# Mutating an antibody Fv against a Nonomuraea carboxymuconolactone decarboxylase family protein

A tryptophan stands out on this helical site, among small nonpolar residues and scattered charges. The target is a carboxymuconolactone decarboxylase family protein from Nonomuraea, possibly a single domain of it. All structures and outcomes here are computed, and none comes from an assay.

Target sequence: MTEMHFADLWSRDSLSFRDRRLLLLGLFVGQGGLDEEIAVQLDAALRAGELSVEEARELVAFLTHYAGWARGARLNAQLENLVDGLSQG

Starting Fv: VH: QVQLVESGGGVVQPGGSLRLSCAASGFTFDNYYMHWVRQVPGKGLEWVAIILATEGIAYYADSVQGRFTISRDNSKKTLFLRMNSLRAEDTAVYYCAKSYQLFGRFDYWGQGTLVTVSS VL: DIQMTQSPSTLSASVGDRVTITCRASQGVYSMLAWYQQKPGKAPKLLIYKASNLQSGVPSRFSGSGSGTEFTLTITSLQPEDFATYYCQQYFDPSTFGQGTKVEIK

The two are predicted to dock like this:
Amino acid sequence: MTEMHFADLWSRDSLSFRDRRLLLLGLFVGQGGLDEEIAVQLDAALRAGELSVEEARELVAFLTHYAGWARGARLNAQLENLVDGLSQG
Amino acid sequence: QVQLVESGGGVVQPGGSLRLSCAASGFTFDNYYMHWVRQVPGKGLEWVAIILATEGIAYYADSVQGRFTISRDNSKKTLFLRMNSLRAEDTAVYYCAKSYQLFGRFDYWGQGTLVTVSS
Amino acid sequence: DIQMTQSPSTLSASVGDRVTITCRASQGVYSMLAWYQQKPGKAPKLLIYKASNLQSGVPSRFSGSGSGTEFTLTITSLQPEDFATYYCQQYFDPSTFGQGTKVEIK
């Protein structure tokens, strides 16, 4: 009997916390002017280990393509500021 | 050891065309953003173009938009710059460079190839 | 475009001197700034990234500081191999470079 049976069948659990954070990040970057909301979601995802730094940098590249260079650059600055805080302790 | 070797520079008349190549080795080419950066002799540096790690997605400086085309062949580990409608102000040494991040510093540069646009 | 202004354009110094080069951005770039060294006939070489991080293999006499719009590169004890031209680069927006600072023998 596997431990995987039925754990993912509940409709309220079909979106993980990681899924919801990625959706919110996409939405907030796309709307613009939501820097504080973006910082909260990025910080939470990095600290919880839901995104690696490498994955988050790929997210920046991905969203830059769809949301445009200016919004991608702001997201990148927020990410790299948070990454500096992690390496410094 | 990382190597980036540019070729294809030369002298061309205004309105002419050139194609530059950059042969890459010593790193996983597919994982890096590739750029062209130019330097007018005795003057500063100007970023020209970037191509994303996958083929076909590129961004250009306003000064070259519509005239230059950056491309890459990941199987041959080669970066290209096709330059059309060349102008005297395009005279420069052209460097290829790599970055790990889309918004990043250039961690390695080729030796450059000289393009001279004059009649 | 974000304009990068370097000063001074040319700097005369002796071996052993402390030199400081300044780079100013026309708008804030956070810490998304790099410094490069270029010797005649050679490609630029990365010295400093993220305003203050020393690139691997670069001597510790080089240091960078600043954020936002004002940045400095400092060489604490100038060596014969440090006579070169230095460029700053912002990489927050499509990259732009300062016009360079040439460090010459006095």

Numbering is sequential along each chain, rather than following an antibody scheme. Binder residues are marked VH or VL, and unmarked residues are the target's. Each trial is compared with the parent, the best design up to that point.

At the start, VH Y59, VH L102, VH F103 and VL P94 surround the tryptophan, W69. VH Q101 hydrogen-bonds to E80, and VL K50 forms salt bridges with E80 and D84.

## Trial 1: VH Y33F, VH Q101F and VL Y30G

With VH Y33F, VH Q101F and VL Y30G, the modelled interface deteriorates sharply. No reliable pose emerges. Phenylalanine cannot make the glutamine's hydrogen bond to E80, and glycine has no ring to lay against A77, but neither loss is tested separately.

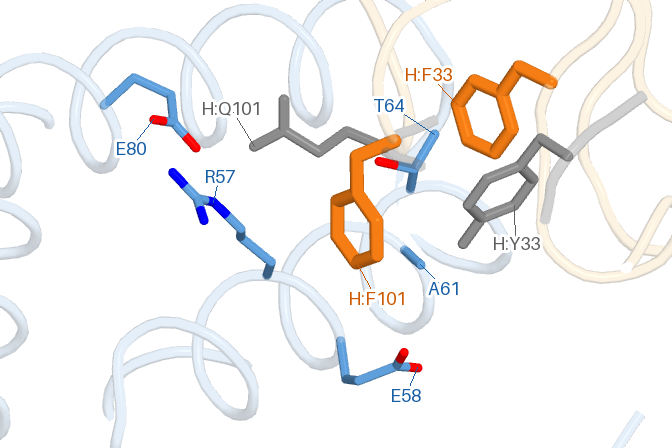
VH Q101F and VH Y33F near R57, E58 and E80, with old side chains gray, new ones orange and target residues blue. Only one of the repeated predictions is pictured each time, with dashes for its possible hydrogen bonds; the text counts only contacts that most of the models share.

## Trial 2: VH Y33V

VH Y33V alone is predicted to bind worse. The tyrosine only grazes E58 and A61, so its contacts hardly explain why the pose becomes uncertain. Its ring may support neighbouring loops in a way that valine cannot.

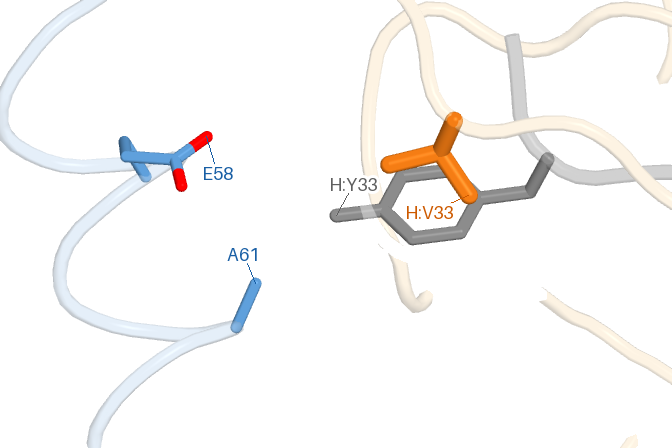
VH Y33V beside E58 and A61.

## Trial 3: VH Q101E, VL F92W and VL D93S

The predicted effect of VH Q101E, VL F92W and VL D93S is strongly negative. The model finds no dependable placement. Glutamate could repel E80, and tryptophan may be too bulky where phenylalanine rests on A73, R74 and A77.

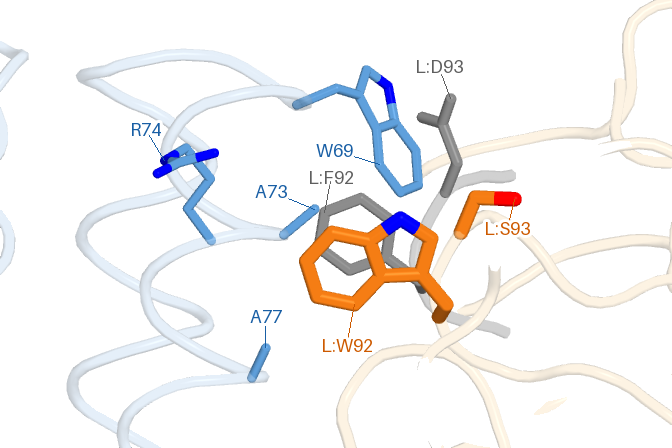
VL F92W and VL D93S with W69, A73, R74 and A77.

## Trial 4: VH Y33W, VH Q101K and VL F92Y

Combining VH Y33W, VH Q101K and VL F92Y gives much worse predicted binding. The pose is again unresolved. Lysine might pair with E80 but would also approach the positive R57, while both enlarged aromatics need extra room.

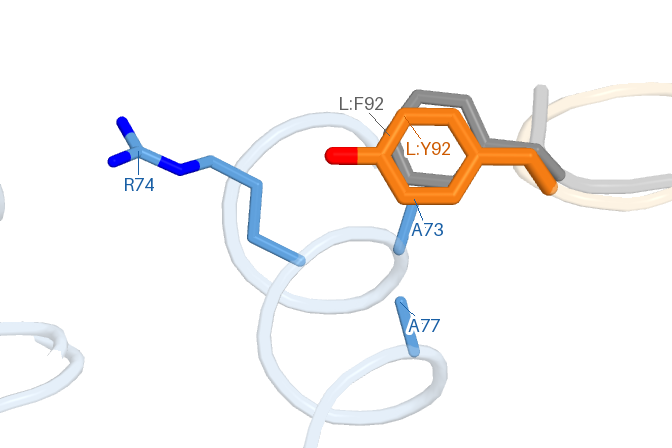
VL F92Y laid onto the parent's pose, beside A73, R74 and A77.

## Trial 5: VH I50V, VH I57P, VH F103L and VL D93S

Under VH I50V, VH I57P, VH F103L and VL D93S, the modelled interface deteriorates greatly. In the parent, VH I57 lies on H65, VH F103 reaches from V60 to N76, and the other two brush W69. Proline could distort CDR-H2, but without a credible pose the cause stays open.

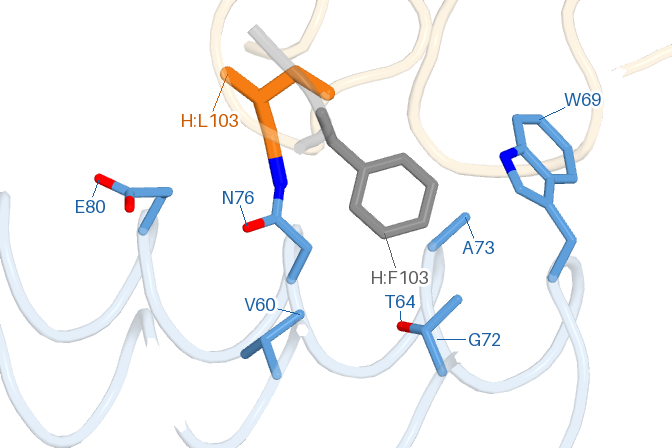
VH F103L among V60, T64, W69, A73 and N76.

## Trial 6: VH Y59V, VH Q101E and VL K50E

The variant carrying VH Y59V, VH Q101E and VL K50E is predicted to bind far worse. It has no settled pose. Two acids replace the partners of E80 and D84, plausibly turning attraction into repulsion, and valine removes a ring from beside W69.

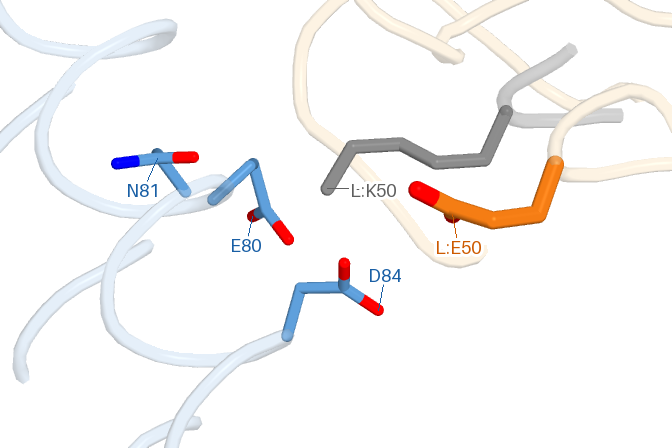
VL K50E near E80, N81 and D84.

## Trial 7: VH F103N

On its own, VH F103N has a large negative predicted effect. The phenylalanine fills a largely nonpolar patch formed by V60, T64, W69, G72, A73 and N76. A small polar amide probably suits it poorly, and the model no longer places the Fv reliably.

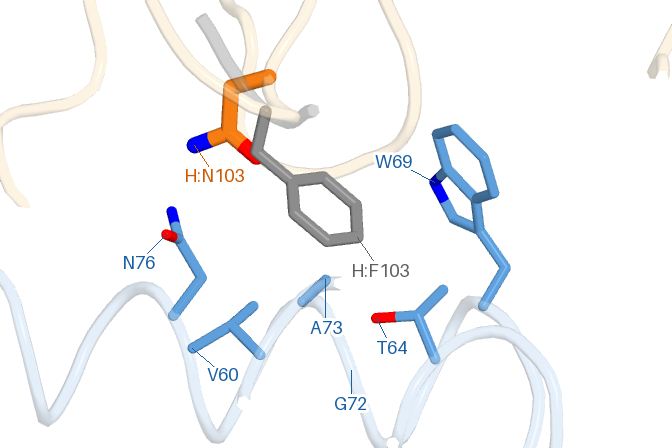
VH F103N laid onto the parent's pose, near V60, W69, A73 and N76.

## Trial 8: VH A53P, VH I57L, VH L102F and VL M32F

With VH A53P, VH I57L, VH L102F and VL M32F, the modelled interface improves, and this variant becomes the parent. VL F32 lies against A77 and E80, whereas methionine only skimmed N76. VH F102 presents a broader face to the same A61, T64 and W69, VH L57 stays on H65, and VH P53 makes no lasting contact.

Elsewhere, VH Y100 gains a hydrogen bond to E54 and VL K50 loses one to the E80 backbone. The two new rings plausibly help, though neither is isolated.

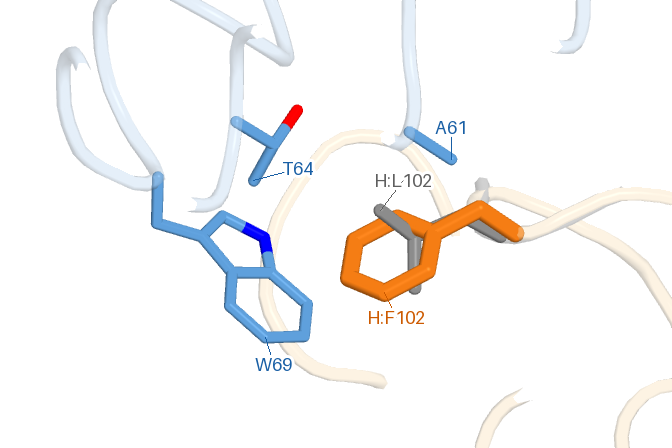
VH L102F against A61, T64 and W69.

## Trial 9: VH Y33F, VH L52S and VH Y59F

The predicted effect of VH Y33F, VH L52S and VH Y59F is positive, and all three are kept. VH F33 adds R57 to its contact with A61. VH F59 gives up a hydrogen bond to H65 but spreads from H65 and W69 onto A61 and T64.

VH S52 hydrogen-bonds to E58, which the leucine did not engage, as do VH T54 and the VH E55 backbone. Surrounding that carboxylate with donors may outweigh the lost bond from VH Y100 to E54.

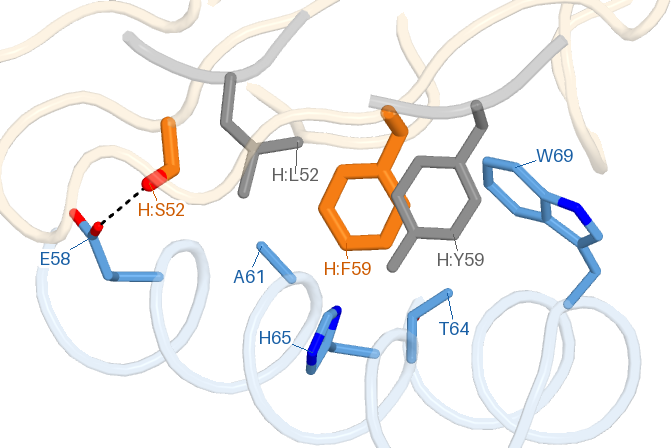
VH Y59F and VH L52S with E58, A61, T64, H65 and W69.

## Trial 10: VH P53Y, VH E55T and VL Y30E

Adding VH P53Y, VH E55T and VL Y30E yields a new parent that is predicted to bind better. Unlike proline, VH Y53 has a backbone NH to offer E58, and it also hydrogen-bonds to the E54 backbone. VH T55 touches the target only lightly here but removes a negative charge beside E58. VL E30 bonds to N81, where tyrosine had no stable contact, while VH S52 loses its bond to E58. Credit cannot be divided among the three.

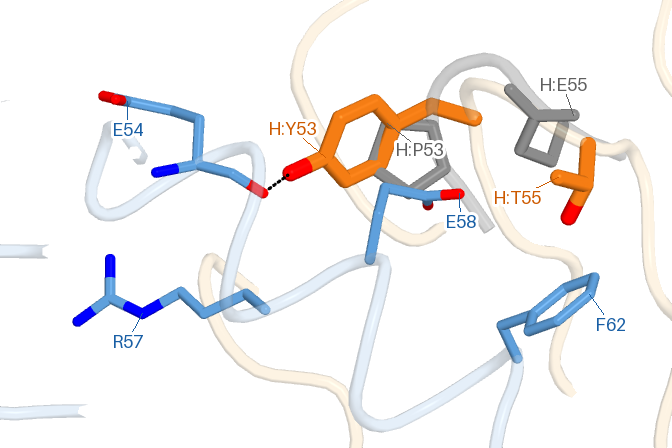
VH P53Y and VH E55T near E54, R57, E58 and F62.

## Trial 11: VH F103L

The modelled interface improves with VH F103L alone, which is carried forward. Leucine keeps the packing on W69, A73 and N76 and the backbone bond to N76, but leaves V60 and G72. These contacts do not explain the gain. A smaller hydrophobe may fit more easily beside VH F102, a neighbour absent when this mutation appeared in trial 5.

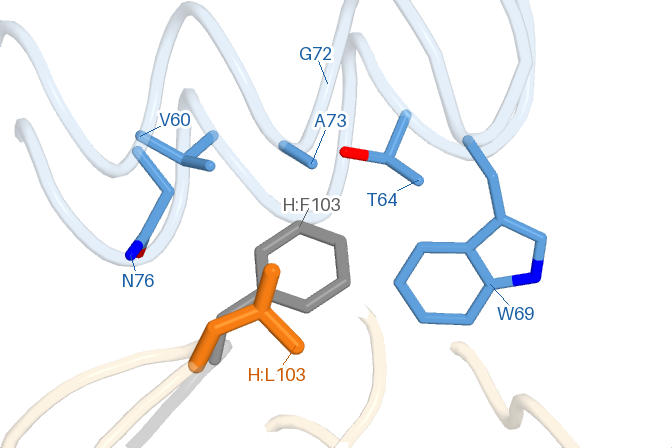
VH F103L with V60, W69, G72, A73 and N76.

## Trial 12: VH F33Y, VH L103Y and VL F92L

Together, VH F33Y, VH L103Y and VL F92L have a strongly negative predicted effect. VH Y103 reaches further than leucine and hydrogen-bonds to T64 and the backbones of W69 and A73, while VH Y33 bonds to the R57 backbone. However, VL L92 loosens from A77, and CDR-H2 loses hydrogen bonds to E54 and E58. The added hydroxyls may be accommodated at that loop's expense.

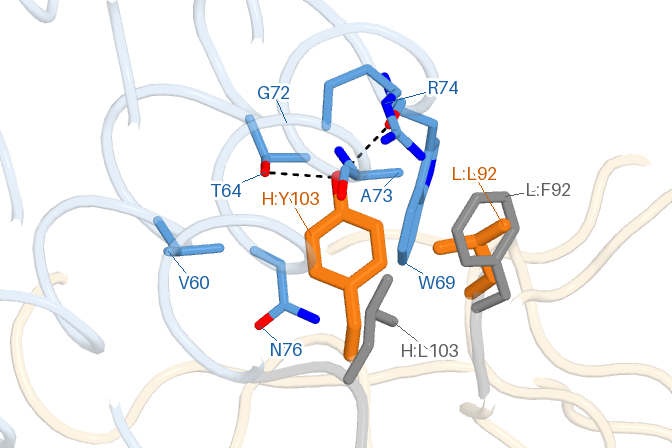
VH L103Y and VL F92L near T64, W69, A73, R74 and N76.

## Trial 13: VH Y53A

VH Y53A leaves predicted binding essentially unchanged, and the parent stays. The tyrosine's bond to E54 and its packing on E58 disappear, but the backbone bond to E58 survives and VH T54 adds another. The main chain seems to matter more here than the ring.

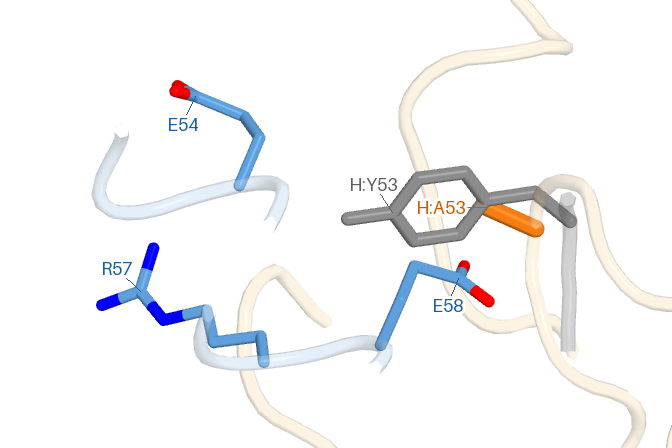
VH Y53A beside E54, R57 and E58.

## Trial 14: VH Y100F, VH L103K and VL K50I

Introducing VH Y100F, VH L103K and VL K50I makes the modelled interface deteriorate severely. No trustworthy pose remains. VH Y100 merely brushes R57, so likelier causes are a charge in the nonpolar patch beside W69 and the loss of VL K50's bonds to N81 and D84.

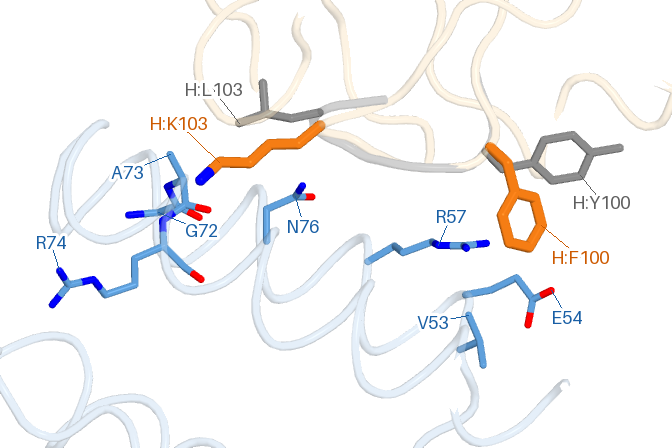
VH L103K and VH Y100F laid onto the parent's pose, near E54, R57, A73 and N76.

## Trial 15: VH L57F

The predicted effect of VH L57F is neutral, so leucine is retained. The ring adds Y66 to the contacts with F62 and H65, while VH F33 and VH T54 stop packing on E58. These changes may offset one another.

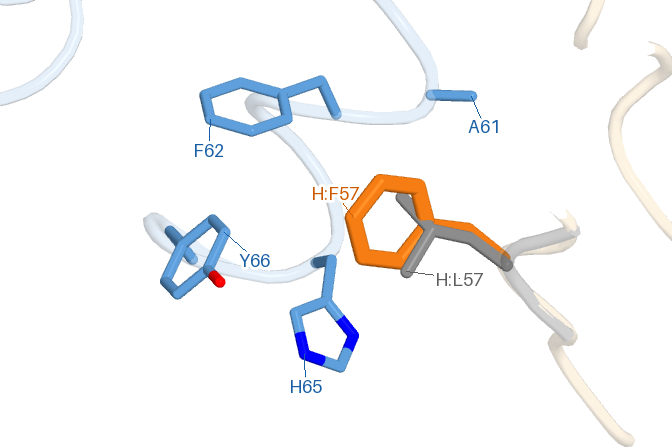
VH L57F against F62, H65 and Y66.

## Trial 16: VH Y53E, VH T55I, VH F59L and VL E30D

A variant with VH Y53E, VH T55I, VH F59L and VL E30D is predicted to bind worse. VH E53 brings a like charge close to E58, and VH I55 trades the parent's backbone bond to E58 for packing on E58 and F62. VH L59 no longer reaches A61, whereas VL D30 preserves the bond to N81. The contacts therefore point to CDR-H2, without singling out a mutation.

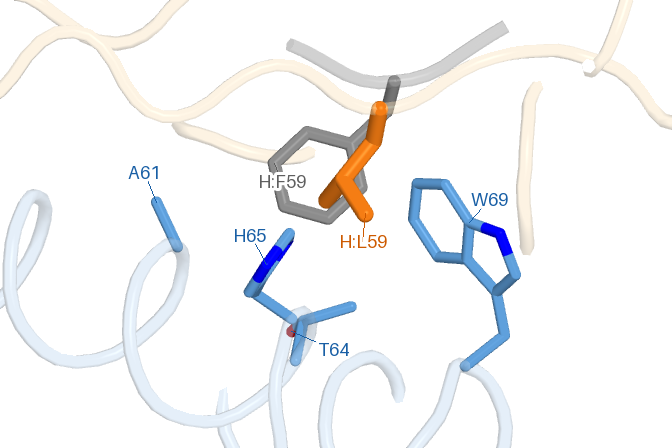
VH F59L with A61, T64, H65 and W69.

## Trial 17: VH Y53A, VH F59Y and VH L103F

For VH Y53A, VH F59Y and VH L103F, the modelled interface deteriorates markedly. VH Y59 bonds to the A61 backbone but loses packing on A61 and T64. VH F103 regains V60 and G72, while VH T55 loses its bond to E58. Since VH Y53A alone is neutral, the two reversions are the likelier cause, consistent with trials 9 and 11.

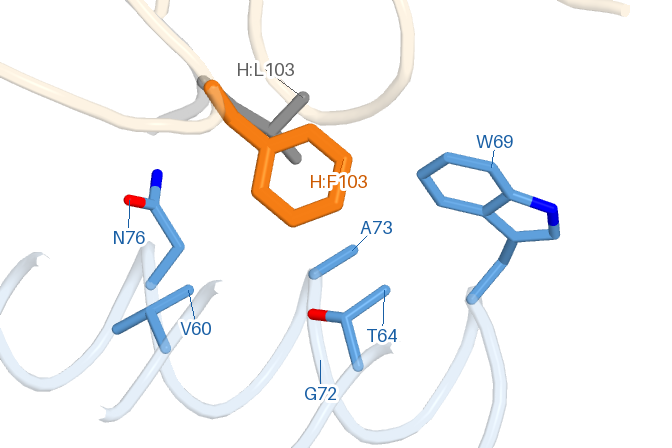
VH L103F among V60, W69, G72, A73 and N76.

## Trial 18: VH Y53H, VH T55K, VH Q101R and VL Y91S

The combination of VH Y53H, VH T55K, VH Q101R and VL Y91S has a negative predicted effect. VH R101 gains salt bridges with E80 and D84 but sits near the like charge of R57. VH H53 adds a hydrogen bond to E58, yet VH K55 disengages and VH T54 loses its backbone bond there. VL S91, like the tyrosine, scarcely meets N76. Repulsion and a loosened CDR-H2 may outweigh the new pairings.

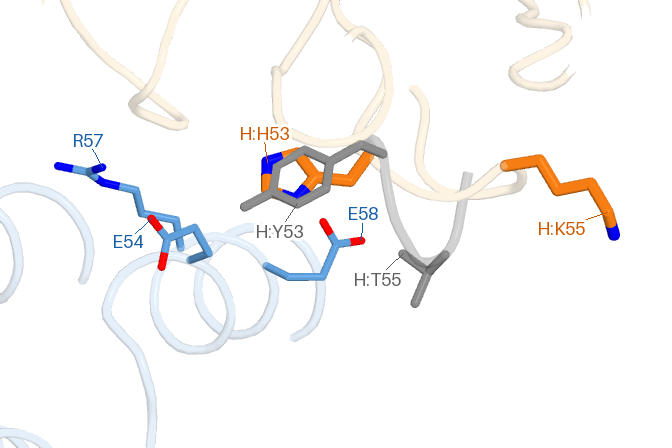
VH Y53H and VH T55K near E54, R57 and E58.

## The final design

The best design is the parent established in trial 11, which accumulates the mutations of trials 8 through 11. It is predicted to bind far better than the starting Fv, and its interface is modelled with confidence.

Final Fv: VH: QVQLVESGGGVVQPGGSLRLSCAASGFTFDNYFMHWVRQVPGKGLEWVAIISYTTGLAFYADSVQGRFTISRDNSKKTLFLRMNSLRAEDTAVYYCAKSYQFLGRFDYWGQGTLVTVSS VL: DIQMTQSPSTLSASVGDRVTITCRASQGVESFLAWYQQKPGKAPKLLIYKASNLQSGVPSRFSGSGSGTEFTLTITSLQPEDFATYYCQQYFDPSTFGQGTKVEIK

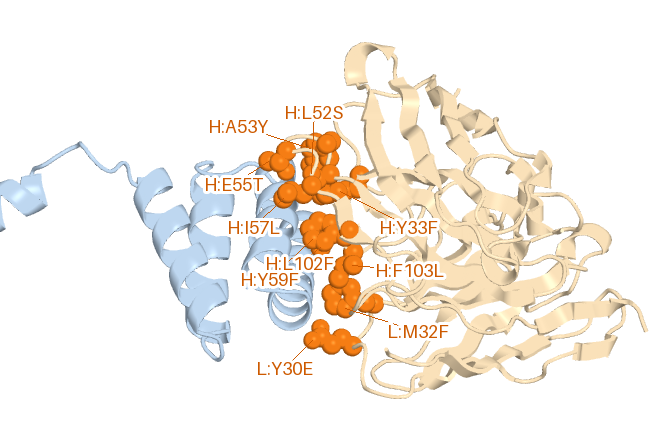
The final complex, with the target pale blue, the binder pale orange and side chains that differ from the start as orange spheres.

## What this target wants from a binder

The predictions favor nonpolar cover around W69 and A61: phenylalanines at VH 33, 59 and 102, with VL P94 alongside, although these are never shown to help individually. The clearest evidence concerns VH 103, which needs a hydrophobic side chain. Asparagine is strongly disfavored in the starting Fv, and leucine outperforms phenylalanine in the later setting.

At E58, the models favor backbone hydrogen bonds from VH 53 to 55. Tyrosine and alanine serve equally at VH 53, as do leucine and phenylalanine at VH 57. Along the other edge, VL F32 and VL F92 cover A77, VL E30 bonds to N81, VL K50 pairs with D84, and the neutral VH Q101 rests on E80.

The predictions argue against valine at VH 33 and, less directly because the mutations come in groups, against acids facing E58 or D84, charges at VH 101 or 103, and replacing VL F92. Extra hydrogen bonds and salt bridges appear to offer little when they come with a weaker hold on E58.